Biochemist: Which surface of the target does this nanobody cover? The target is a restriction endonuclease from Nitrososphaerota, or possibly one domain of it.

Target sequence: MKADGRRVFFNPNKIVTTCMRAGASRDATKRILKKIRGHIYHGVNTKDIYKLVLSALREEKEGLSLKQRYQLKDSIMKLSTAGYVFENYVGEILKHSGFTIKEIRGKVKGRCIIHEIDLIARSKNSLILVECKFHSKSGVYTGLKESLYTHARFLDTKSYFDAEYLVCNTKISDHAKKYAKCEGQQILSWGYPPNNSLQNVIEKNHLYPITILNISSKEMGIFLHCGIMLAKTLLDYSEYELSKKTGINVTRIRNFQKLSRQVIF

Starting nanobody: QVQLVESGGGLVQPGGSLRLSCAASGFDLLVVDMIWVRQAPGKGPEWIAYIGGIFNNYRDDSTKGRFTISRDNAKNTLYLQMTSLKPEDTALYYCARARIRGGEFEYRGPGTQVTVSS

Predicted complex (target, then binder):
Amino acid sequence: MKADGRRVFFNPNKIVTTCMRAGASRDATKRILKKIRGHIYHGVNTKDIYKLVLSALREEKEGLSLKQRYQLKDSIMKLSTAGYVFENYVGEILKHSGFTIKEIRGKVKGRCIIHEIDLIARSKNSLILVECKFHSKSGVYTGLKESLYTHARFLDTKSYFDAEYLVCNTKISDHAKKYAKCEGQQILSWGYPPNNSLQNVIEKNHLYPITILNISSKEMGIFLHCGIMLAKTLLDYSEYELSKKTGINVTRIRNFQKLSRQVIF
Amino acid sequence: QVQLVESGGGLVQPGGSLRLSCAASGFDLLVVDMIWVRQAPGKGPEWIAYIGGIFNNYRDDSTKGRFTISRDNAKNTLYLQMTSLKPEDTALYYCARARIRGGEFEYRGPGTQVTVSS
């Protein structure tokens, strides 16, 4: 079986796991699997299966929020590299982990050269070099090359940084995991570390990106400019405050806030 | 300045328990991987327990579950809870801010002696 986009890689356990992480009950997940099983055949397109699952999720109790949460991976892939959107999103995640963000794309003079650091994080007594690796296409892995690159940069800047972190929205290769463990590099990737991955941290702490709310590209730029990267952040404002802050009309802001509450619940 | 200071060692009878502490200053324990290592007379260093930083937040030990590593981020202190102690556990125990690879330690403390005897 090939995972080349034309061939179906049917994995019922993956569908079950993702549905339950989105908040579906065991019984709802069984109903969803039953509904899509009648449409499964050899050669079914993975996009077609994805659409079937989304449709079945929407039919369940709280179905809109289940559908939205199921789309988390795709909502992250919608984050553009223009204007450092992914780096800003990672910054929000790190803030919920107890860090402050000192600088995005800051320049640091190393031992040999000047480096541009994707994100500089601070804990109480430590500075952290954070490399952010973003891929806009599914099926791509972050590999050993990125891990080696991160470590080489860290070695040249060790006088400033106490730790090196590699954060990516994709899966991470086994070689990168092994190298990172050996050198003490922290990794936060889509499915790694187990039980404490990027996906886990986002879902557990309700750190869904603003793109989960079906915003336009123009609206994404507006929210980034206002420093709003998380769906939940919209709930820190009244509808009038947020409309004034963003220039987006009150009715649309009210809808975004409604959708944010549904995703978080 | 980076400093690690261990405490909590002592004389204990077989089957007993001890809790070792490692106080860290100059950096935050949360941001790096930490390890407990022991060294008995006439033997090389032996890794005992490992705790990852904030993201690689996993734990492991070489004692088949008898020893448990933990961290208190507010106190910036690493712990080793030792149970079911055996005479073979007699060693100098120290914590280290180190890579996972054996034998390489970036920083270590002076250690605390654990002696298990009747």
């Amino acid at each position: 079986m090939k995972a080349d986009g034309r061939r179906v890689f049917f994995n019922p356990n993956k569908i079950v796991t993702t549905c339950m992480r989105a908040g579906a009950s065991r019984d709802a997940t069984k109903r969803i699997l039953k509904k899509i099983r009648g449409h499964i055949y050899h050669g079914v397109n993975t996009k077609d299966i994805y659409k079937l699952v989304l449709s079945a999720l929407r039919e369940e109790k709280e179905g809109l929020s289940l559908k939205q949460r199921y789309q988390l991976k795709d909502s992250i892939m919608k984050l553009s590299t223009a204007g450092y959107v992914f780096e800003n999103y990672v910054g929000e995640i790190l803030k919920h982990s107890g860090f402050t963000i000192k600088e995005i794309r800051g320049k640091v003079k190393g031992r040999c050269i000047i480096h541009e650091i994707d994100l500089i994080a601070r804990s109480k007594n430590s500075l952290i070099l954070v490399e952010c690796k973003f891929h806009s296409k599914s099926g791509v892995y972050t590999g050993l090359k990125e891990s080696l690159y991160t470590h080489a940069r860290f070695l040249d800047t060790k006088s400033y940084f106490d730790a090196e972190y590699l954060v990516c929205n994709t899966k991470i290769s086994d070689h990168a995991k092994k190298y990172a463990k050996c050198e003490g590099q922290q990794i936060l990737s889509w499915g790694y570390p187990p039980n404490n991955s990027l996906q886990n941290v986002i879902e557990k702490n309700h750190l869904y990106p603003i793109t989960i709310l079906n915003i336009s590209s123009k609206e994404m730029g507006i929210f980034l400019h206002c420093g709003i990267m998380l769906a939940k952040t919209l709930l820190d404002y009244s509808e009038y405050e947020l409309s004034k802050k963003t220039g987006i009309n009150v009715t649309r802001i009210r809808n975004f806030q409604k959708l944010s509450r549904q995703v978080i619940f | 300045q980076v400093q690690l200071v261990e405490s909590g060692g002592g004389l204990v009878q077989p089957g007993g328990s001890l809790r070792l502490s490692c106080a860290a200053s100059g950096f935050d324990l949360l941001v790096v991987d930490m390890i407990w290592v022991r060294q008995a007379p006439g033997k090389g260093p032996e890794w005992i327990a490992y705790i990852g930083g904030i993201f690689n937040n996993y734990r492991d030990d070489s004692t088949k579950g008898r020893f448990t590593i933990s961290r208190d981020n507010a106190k910036n202190t690493l712990y080793l809870q030792m149970t079911s102690l055996k005479p073979e556990d007699t060693a100098l125990y120290y914590c280290a801010r180190a890579r996972i690879r054996g034998g390489e330690f970036e920083y270590r403390g002076p250690g605390t002696q654990v002696t298990v005897s009747s």

Structural biologist: It covers a hydrophobic patch around Leu94, Phe99 and Tyr165, the loop from Ser123 to Ser126, and a polar region including Lys158, Asp162 and Gln186. The structures are modeled, so every effect on binding is a prediction rather than a measurement. Numbering is sequential along each chain, without an antibody scheme.

Biochemist: What does the nanobody replacement I100V do?

Structural biologist: Computed binding stays about the same. Ile100 in CDR3 only grazes the target's Cys182, and the shorter valine has no steady contact, so there seems little to lose. The starting design remains the current lead.

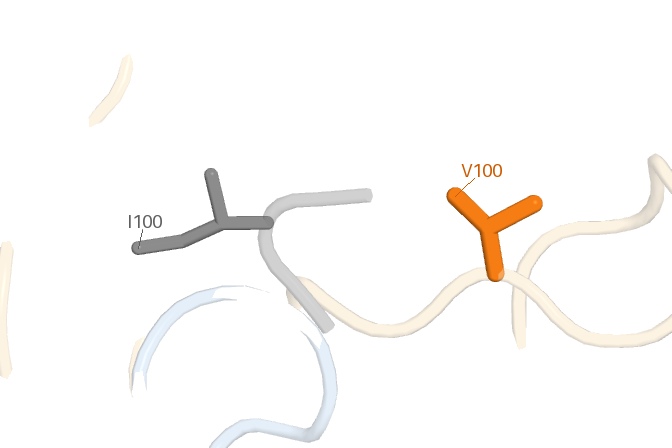
I100V, with the old binder laid onto the new pose, the old side chain gray and the new orange; target residues, otherwise blue, are too distant to appear. These views use one predicted model apiece and draw its polar contacts as dashes; only those that persist from model to model count as bonds in the text.

Biochemist: And D28N+R99K?

Structural biologist: That is a large predicted loss. In the current lead, Asp28 in CDR1 hydrogen-bonds along the target's Ser123 to Ser126 loop, while Arg99 in CDR3 rests against the target's Glu183. The variant cannot be placed reliably, so its contacts are unknown. The loop may prefer a charged hydrogen-bond acceptor, but either replacement could be responsible.

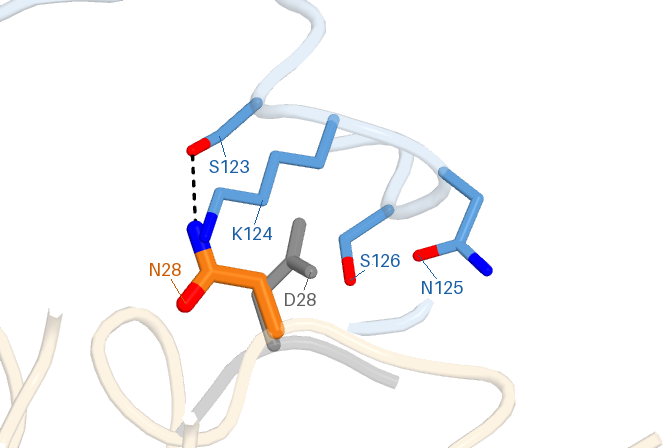
D28N, with target residues Ser123, Lys124, Asn125 and Ser126.

Biochemist: How does F27T+D33N fare?

Structural biologist: The pair is predicted to be harmless, but is not kept. In CDR1, residue 33 trades a hydrogen bond to the target's Gln186 for one to the Gly184 backbone, and residue 27 stays peripheral. The binder's Asp28 lets go of target Asn125, while its Arg97 gains a salt bridge to target Asp162. These changes may cancel out.

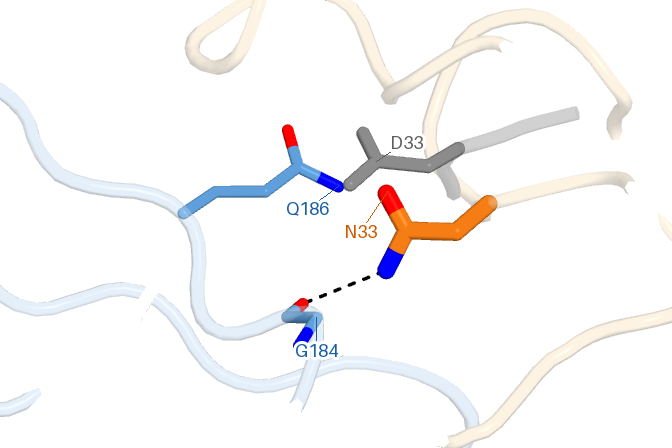
D33N, with target residues Gly184 and Gln186.

Biochemist: What about G53N, in CDR2?

Structural biologist: Predicted binding hardly moves. Glycine only brushes the target's Gln186, whereas asparagine lies against it and forms a hydrogen bond. However, the binder's Tyr58 loses contact with target Lys181, perhaps offsetting that. Gly53 stays.

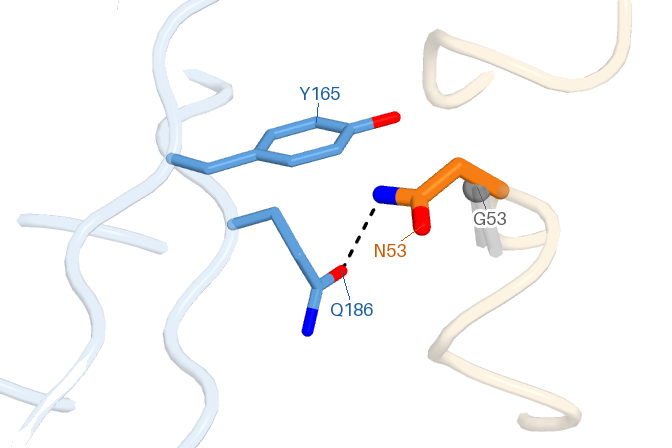
G53N, with target residues Tyr165 and Gln186.

Biochemist: What happens with V31N+N56F?

Structural biologist: Computed binding goes down sharply. Val31 in CDR1 ordinarily nestles among the target's Phe99, Ser126, Ile128 and Ala163, and Asn56 in CDR2 hydrogen-bonds to the target backbone at Gln185 and Ile187. No dependable arrangement emerges for the variant. Burying a polar amide at 31 could be costly, as could removing one at 56, and I cannot separate the two.

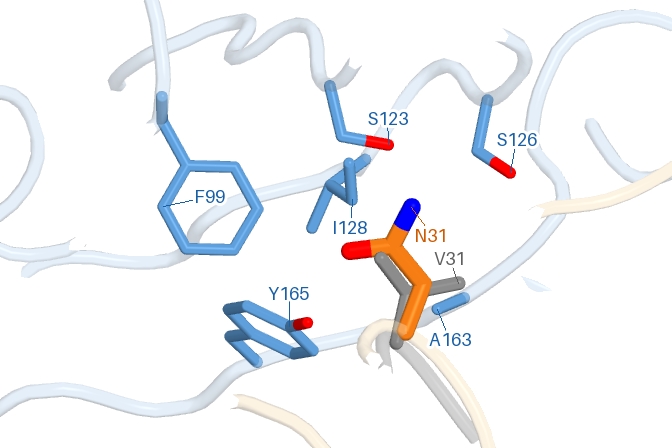
V31N laid onto the earlier design's pose, with target residues including Phe99, Ile128 and Tyr165.

Biochemist: And R99G?

Structural biologist: This variant is a better predicted binder and becomes the current lead. Arg99 contacts the target's Glu183 but also sits near its positively charged Lys158. Glycine only skims Cys182 and Glu183 there, so relief of charge repulsion is a plausible reason. Elsewhere, the binder's Val31 loses contact with target Ala163, and its Arg97 gains a salt bridge to target Asp162.

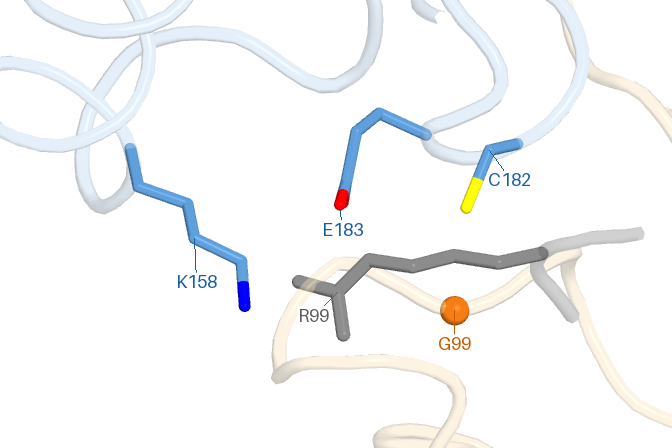
R99G, with target residues Lys158, Cys182 and Glu183.

Biochemist: With Gly99 in place, what does F27Q do?

Structural biologist: It is predicted to be harmful. Phe27 lightly touches the target's Asn125, Ser126 and Asp162, and glutamine reaches only the latter two. The binder's neighboring Asp28 also loses its hydrogen bonds and packing with Asn125. That might matter, but F27T+D33N loses the same contacts without penalty, so the explanation is incomplete.

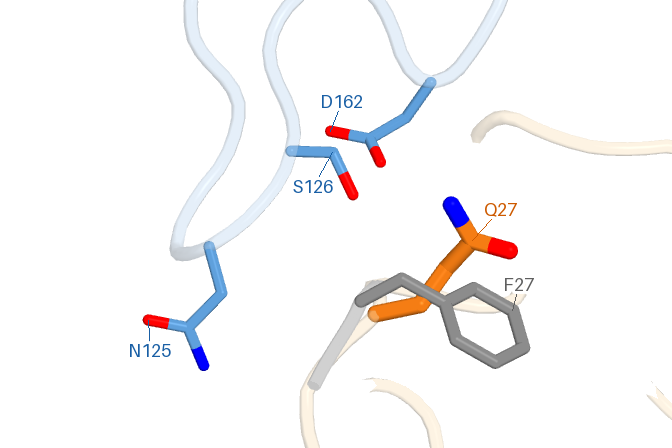
F27Q, with target residues Asn125, Ser126 and Asp162.

Biochemist: How about G53N+F55M?

Structural biologist: Computed binding goes down. Asn53 again hydrogen-bonds to the target's Gln186. Phe55 in CDR2 lies against the target's Leu94, Tyr165 and Leu188, with its backbone bonded to Gln186 and Asn196. Methionine picks up contacts including target Ser97 and Phe99, but loses Leu188 and those bonds, and the binder's Ile54, Asn56 and Tyr58 lose contacts too. Since G53N alone is neutral in the starting design, I suspect the missing aromatic ring, though F55M is not tested alone.

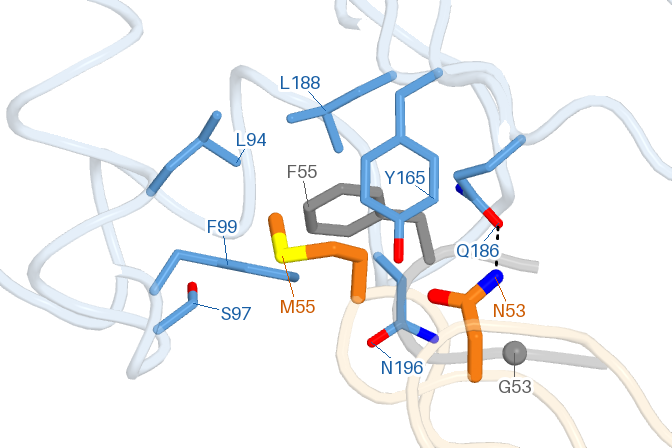
G53N+F55M, with target residues including Leu94, Tyr165, Gln186 and Leu188.

Biochemist: What comes of N56S?

Structural biologist: A predicted loss. Asn56 hydrogen-bonds with the target's Gln185 backbone and Gln186, whereas serine merely grazes its Pro193 and Asn196, perhaps being too short to hold the original position. The binder also loses the Phe55 backbone bond to Gln186 and the Arg97 salt bridge. New contacts from its Tyr50 and Tyr58 to target Lys181 apparently do not compensate.

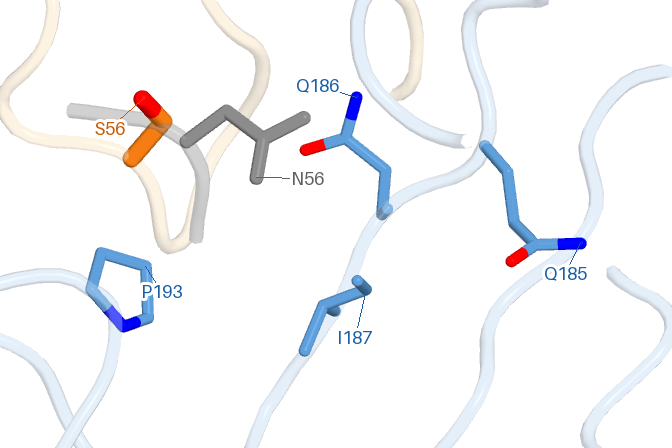
N56S, with target residues Gln185, Gln186, Ile187 and Pro193.

Biochemist: And I100K?

Structural biologist: There is no appreciable change in computed binding, so the current lead stands. Both isoleucine and lysine make only glancing contact with the target's Glu183. No salt bridge appears, which suggests that simply having an opposite charge nearby is not enough.

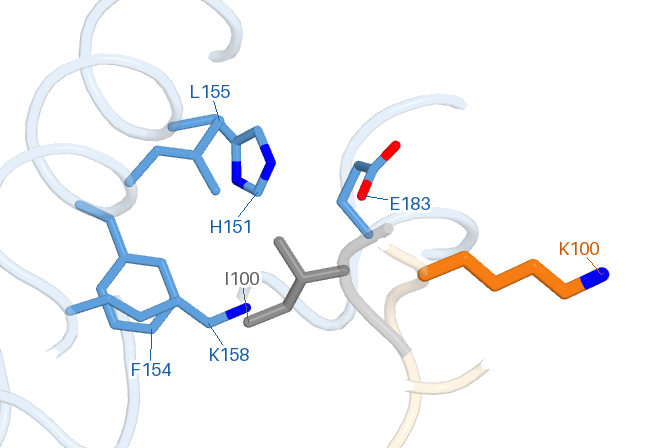
I100K, with target residues including Phe154, Lys158 and Glu183.

Biochemist: What does V31P+Y58S give?

Structural biologist: A much poorer predicted binder, with no trustworthy placement on the target. Besides its side-chain packing, Val31 makes a backbone hydrogen bond to target Tyr165, and Tyr58 in CDR2 leans on target Lys181. Proline lacks a backbone NH and restricts loop shape, while serine offers far less packing surface than tyrosine. Either or both could matter.

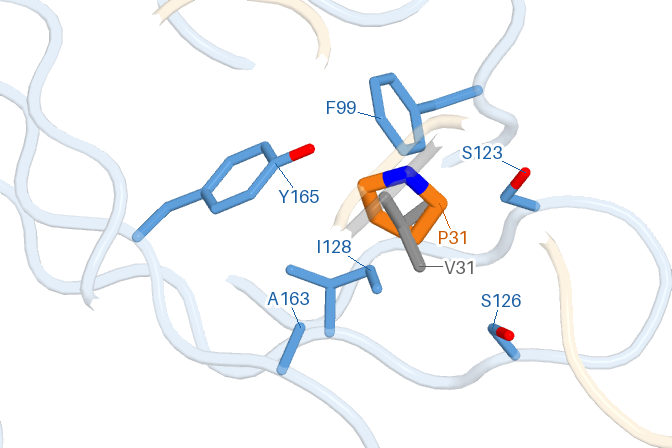
V31P, with target residues including Phe99, Ser126, Ile128 and Tyr165.

Biochemist: How does V31W compare with the current lead?

Structural biologist: Computed binding falls steeply. Valine fits against the target's Phe99, Ser126 and Ile128, but the tryptophan complex is too uncertain to read contacts from. This single replacement shows that hydrophobicity alone does not suffice here, probably because the space is too small for an indole ring.

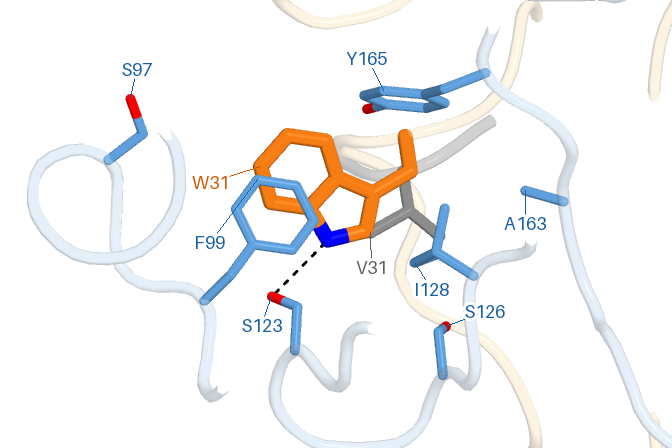
V31W, with target residues including Phe99, Ser126, Ile128 and Ala163.

Biochemist: What about G26D+E106R?

Structural biologist: Computed binding goes up, and both replacements join R99G in the current lead. Residue 26 in CDR1 just brushes target Asn125 before and after. In CDR3, Glu106 pairs with target Lys158, whereas Arg106 pairs with target Asp162, taking over from the binder's Arg97. The binder's Glu104 now bridges to Lys158, its Tyr107 hydrogen-bonds to Asp162, and its Tyr50 meets target Lys181. This rearranged network may suit the two target charges better, although neither replacement can be credited alone.

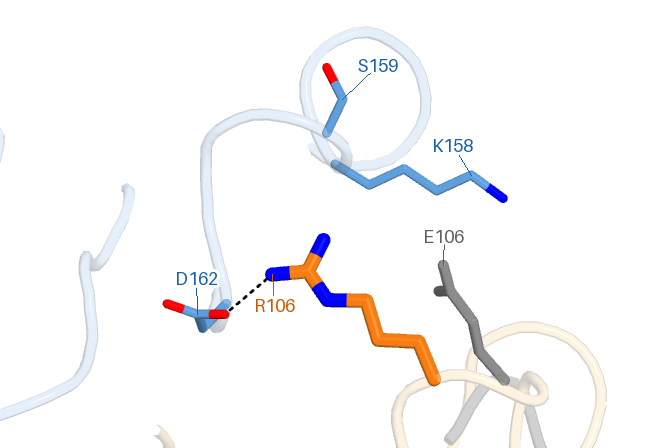
E106R, with the old binder laid onto the new pose and target residues Lys158, Ser159 and Asp162.

Biochemist: And G53Q+F55Y on that background?

Structural biologist: The pair is predicted to be very harmful. Gly53 sits lightly beside target Gln186, and Phe55 occupies the patch formed by target Leu94, Tyr165 and Leu188. Glutamine might crowd the interface, or tyrosine might bury its hydroxyl unfavorably, but without a credible model of the complex these remain guesses.

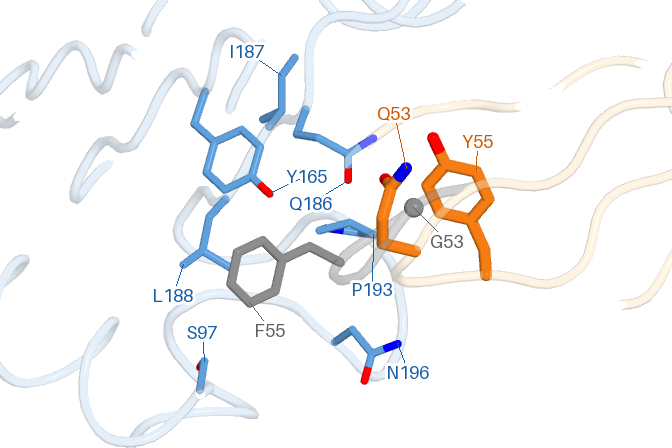
G53Q+F55Y laid onto the earlier design's pose, with target residues including Tyr165, Gln186 and Leu188.

Biochemist: What is the effect of D33N+N56R?

Structural biologist: It brings a large predicted loss, and the binding arrangement is unresolved. In the current lead, Asp33 hydrogen-bonds to target Gln186, while Asn56 now only skirts the target's Gln185 to Ile187 stretch and Pro193. D33N is tolerated alongside F27T in the starting design, so the bulky, charged arginine is the likelier cause, though that is unproven.

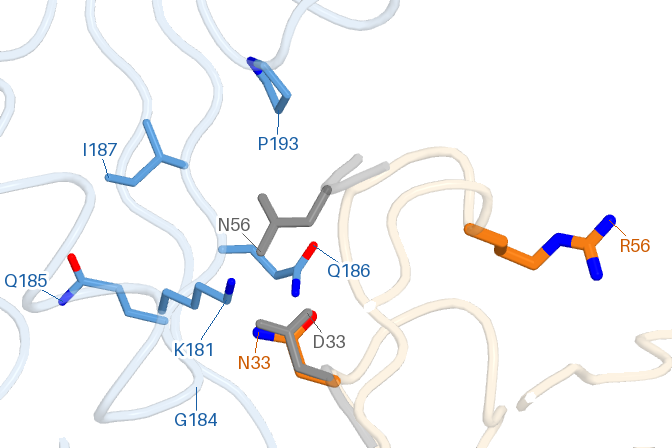
D33N+N56R laid onto the earlier design's pose, with target residues including Lys181, Gln185, Gln186 and Ile187.

Biochemist: Which design comes out best overall?

Structural biologist: The one carrying G26D+R99G+E106R. It is a far better predicted binder than the start, with moderate confidence in its modeled interface.

Final nanobody: QVQLVESGGGLVQPGGSLRLSCAASDFDLLVVDMIWVRQAPGKGPEWIAYIGGIFNNYRDDSTKGRFTISRDNAKNTLYLQMTSLKPEDTALYYCARAGIRGGEFRYRGPGTQVTVSS

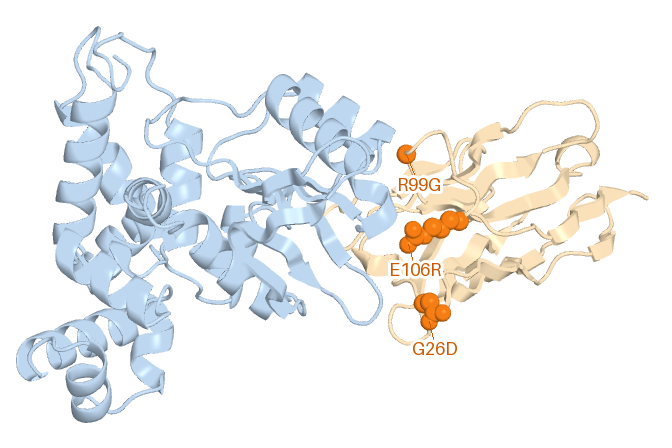
The final complex, with the target pale blue, the binder pale orange and side chains that differ from the start as orange spheres.

Biochemist: So what does this target want from a binder?

Structural biologist: The predictions favor a closely fitted hydrophobic center: a compact valine at binder position 31 and isoleucine at 54 against target Phe99, with phenylalanine at 55 against target Leu94, Tyr165 and Leu188. Around it, the binder's Asp28 hydrogen-bonds to the target's Ser123 to Ser126 loop, its Asp33 to target Gln186, and its Tyr50 and Tyr58 rest on target Lys181.

In CDR3 they favor complementary charges, with Glu104 facing target Lys158, Arg106 and Tyr107 engaging target Asp162, and glycine rather than arginine at 99. Position 100 is tolerant, but offers no predicted gain from valine or lysine. They argue against tryptophan at 31, serine at 56 and glutamine at 27. Less certainly, because the evidence comes from paired replacements, they discourage neutralizing Asp28, replacing Phe55, putting asparagine or proline at 31, or adding bulk at 56.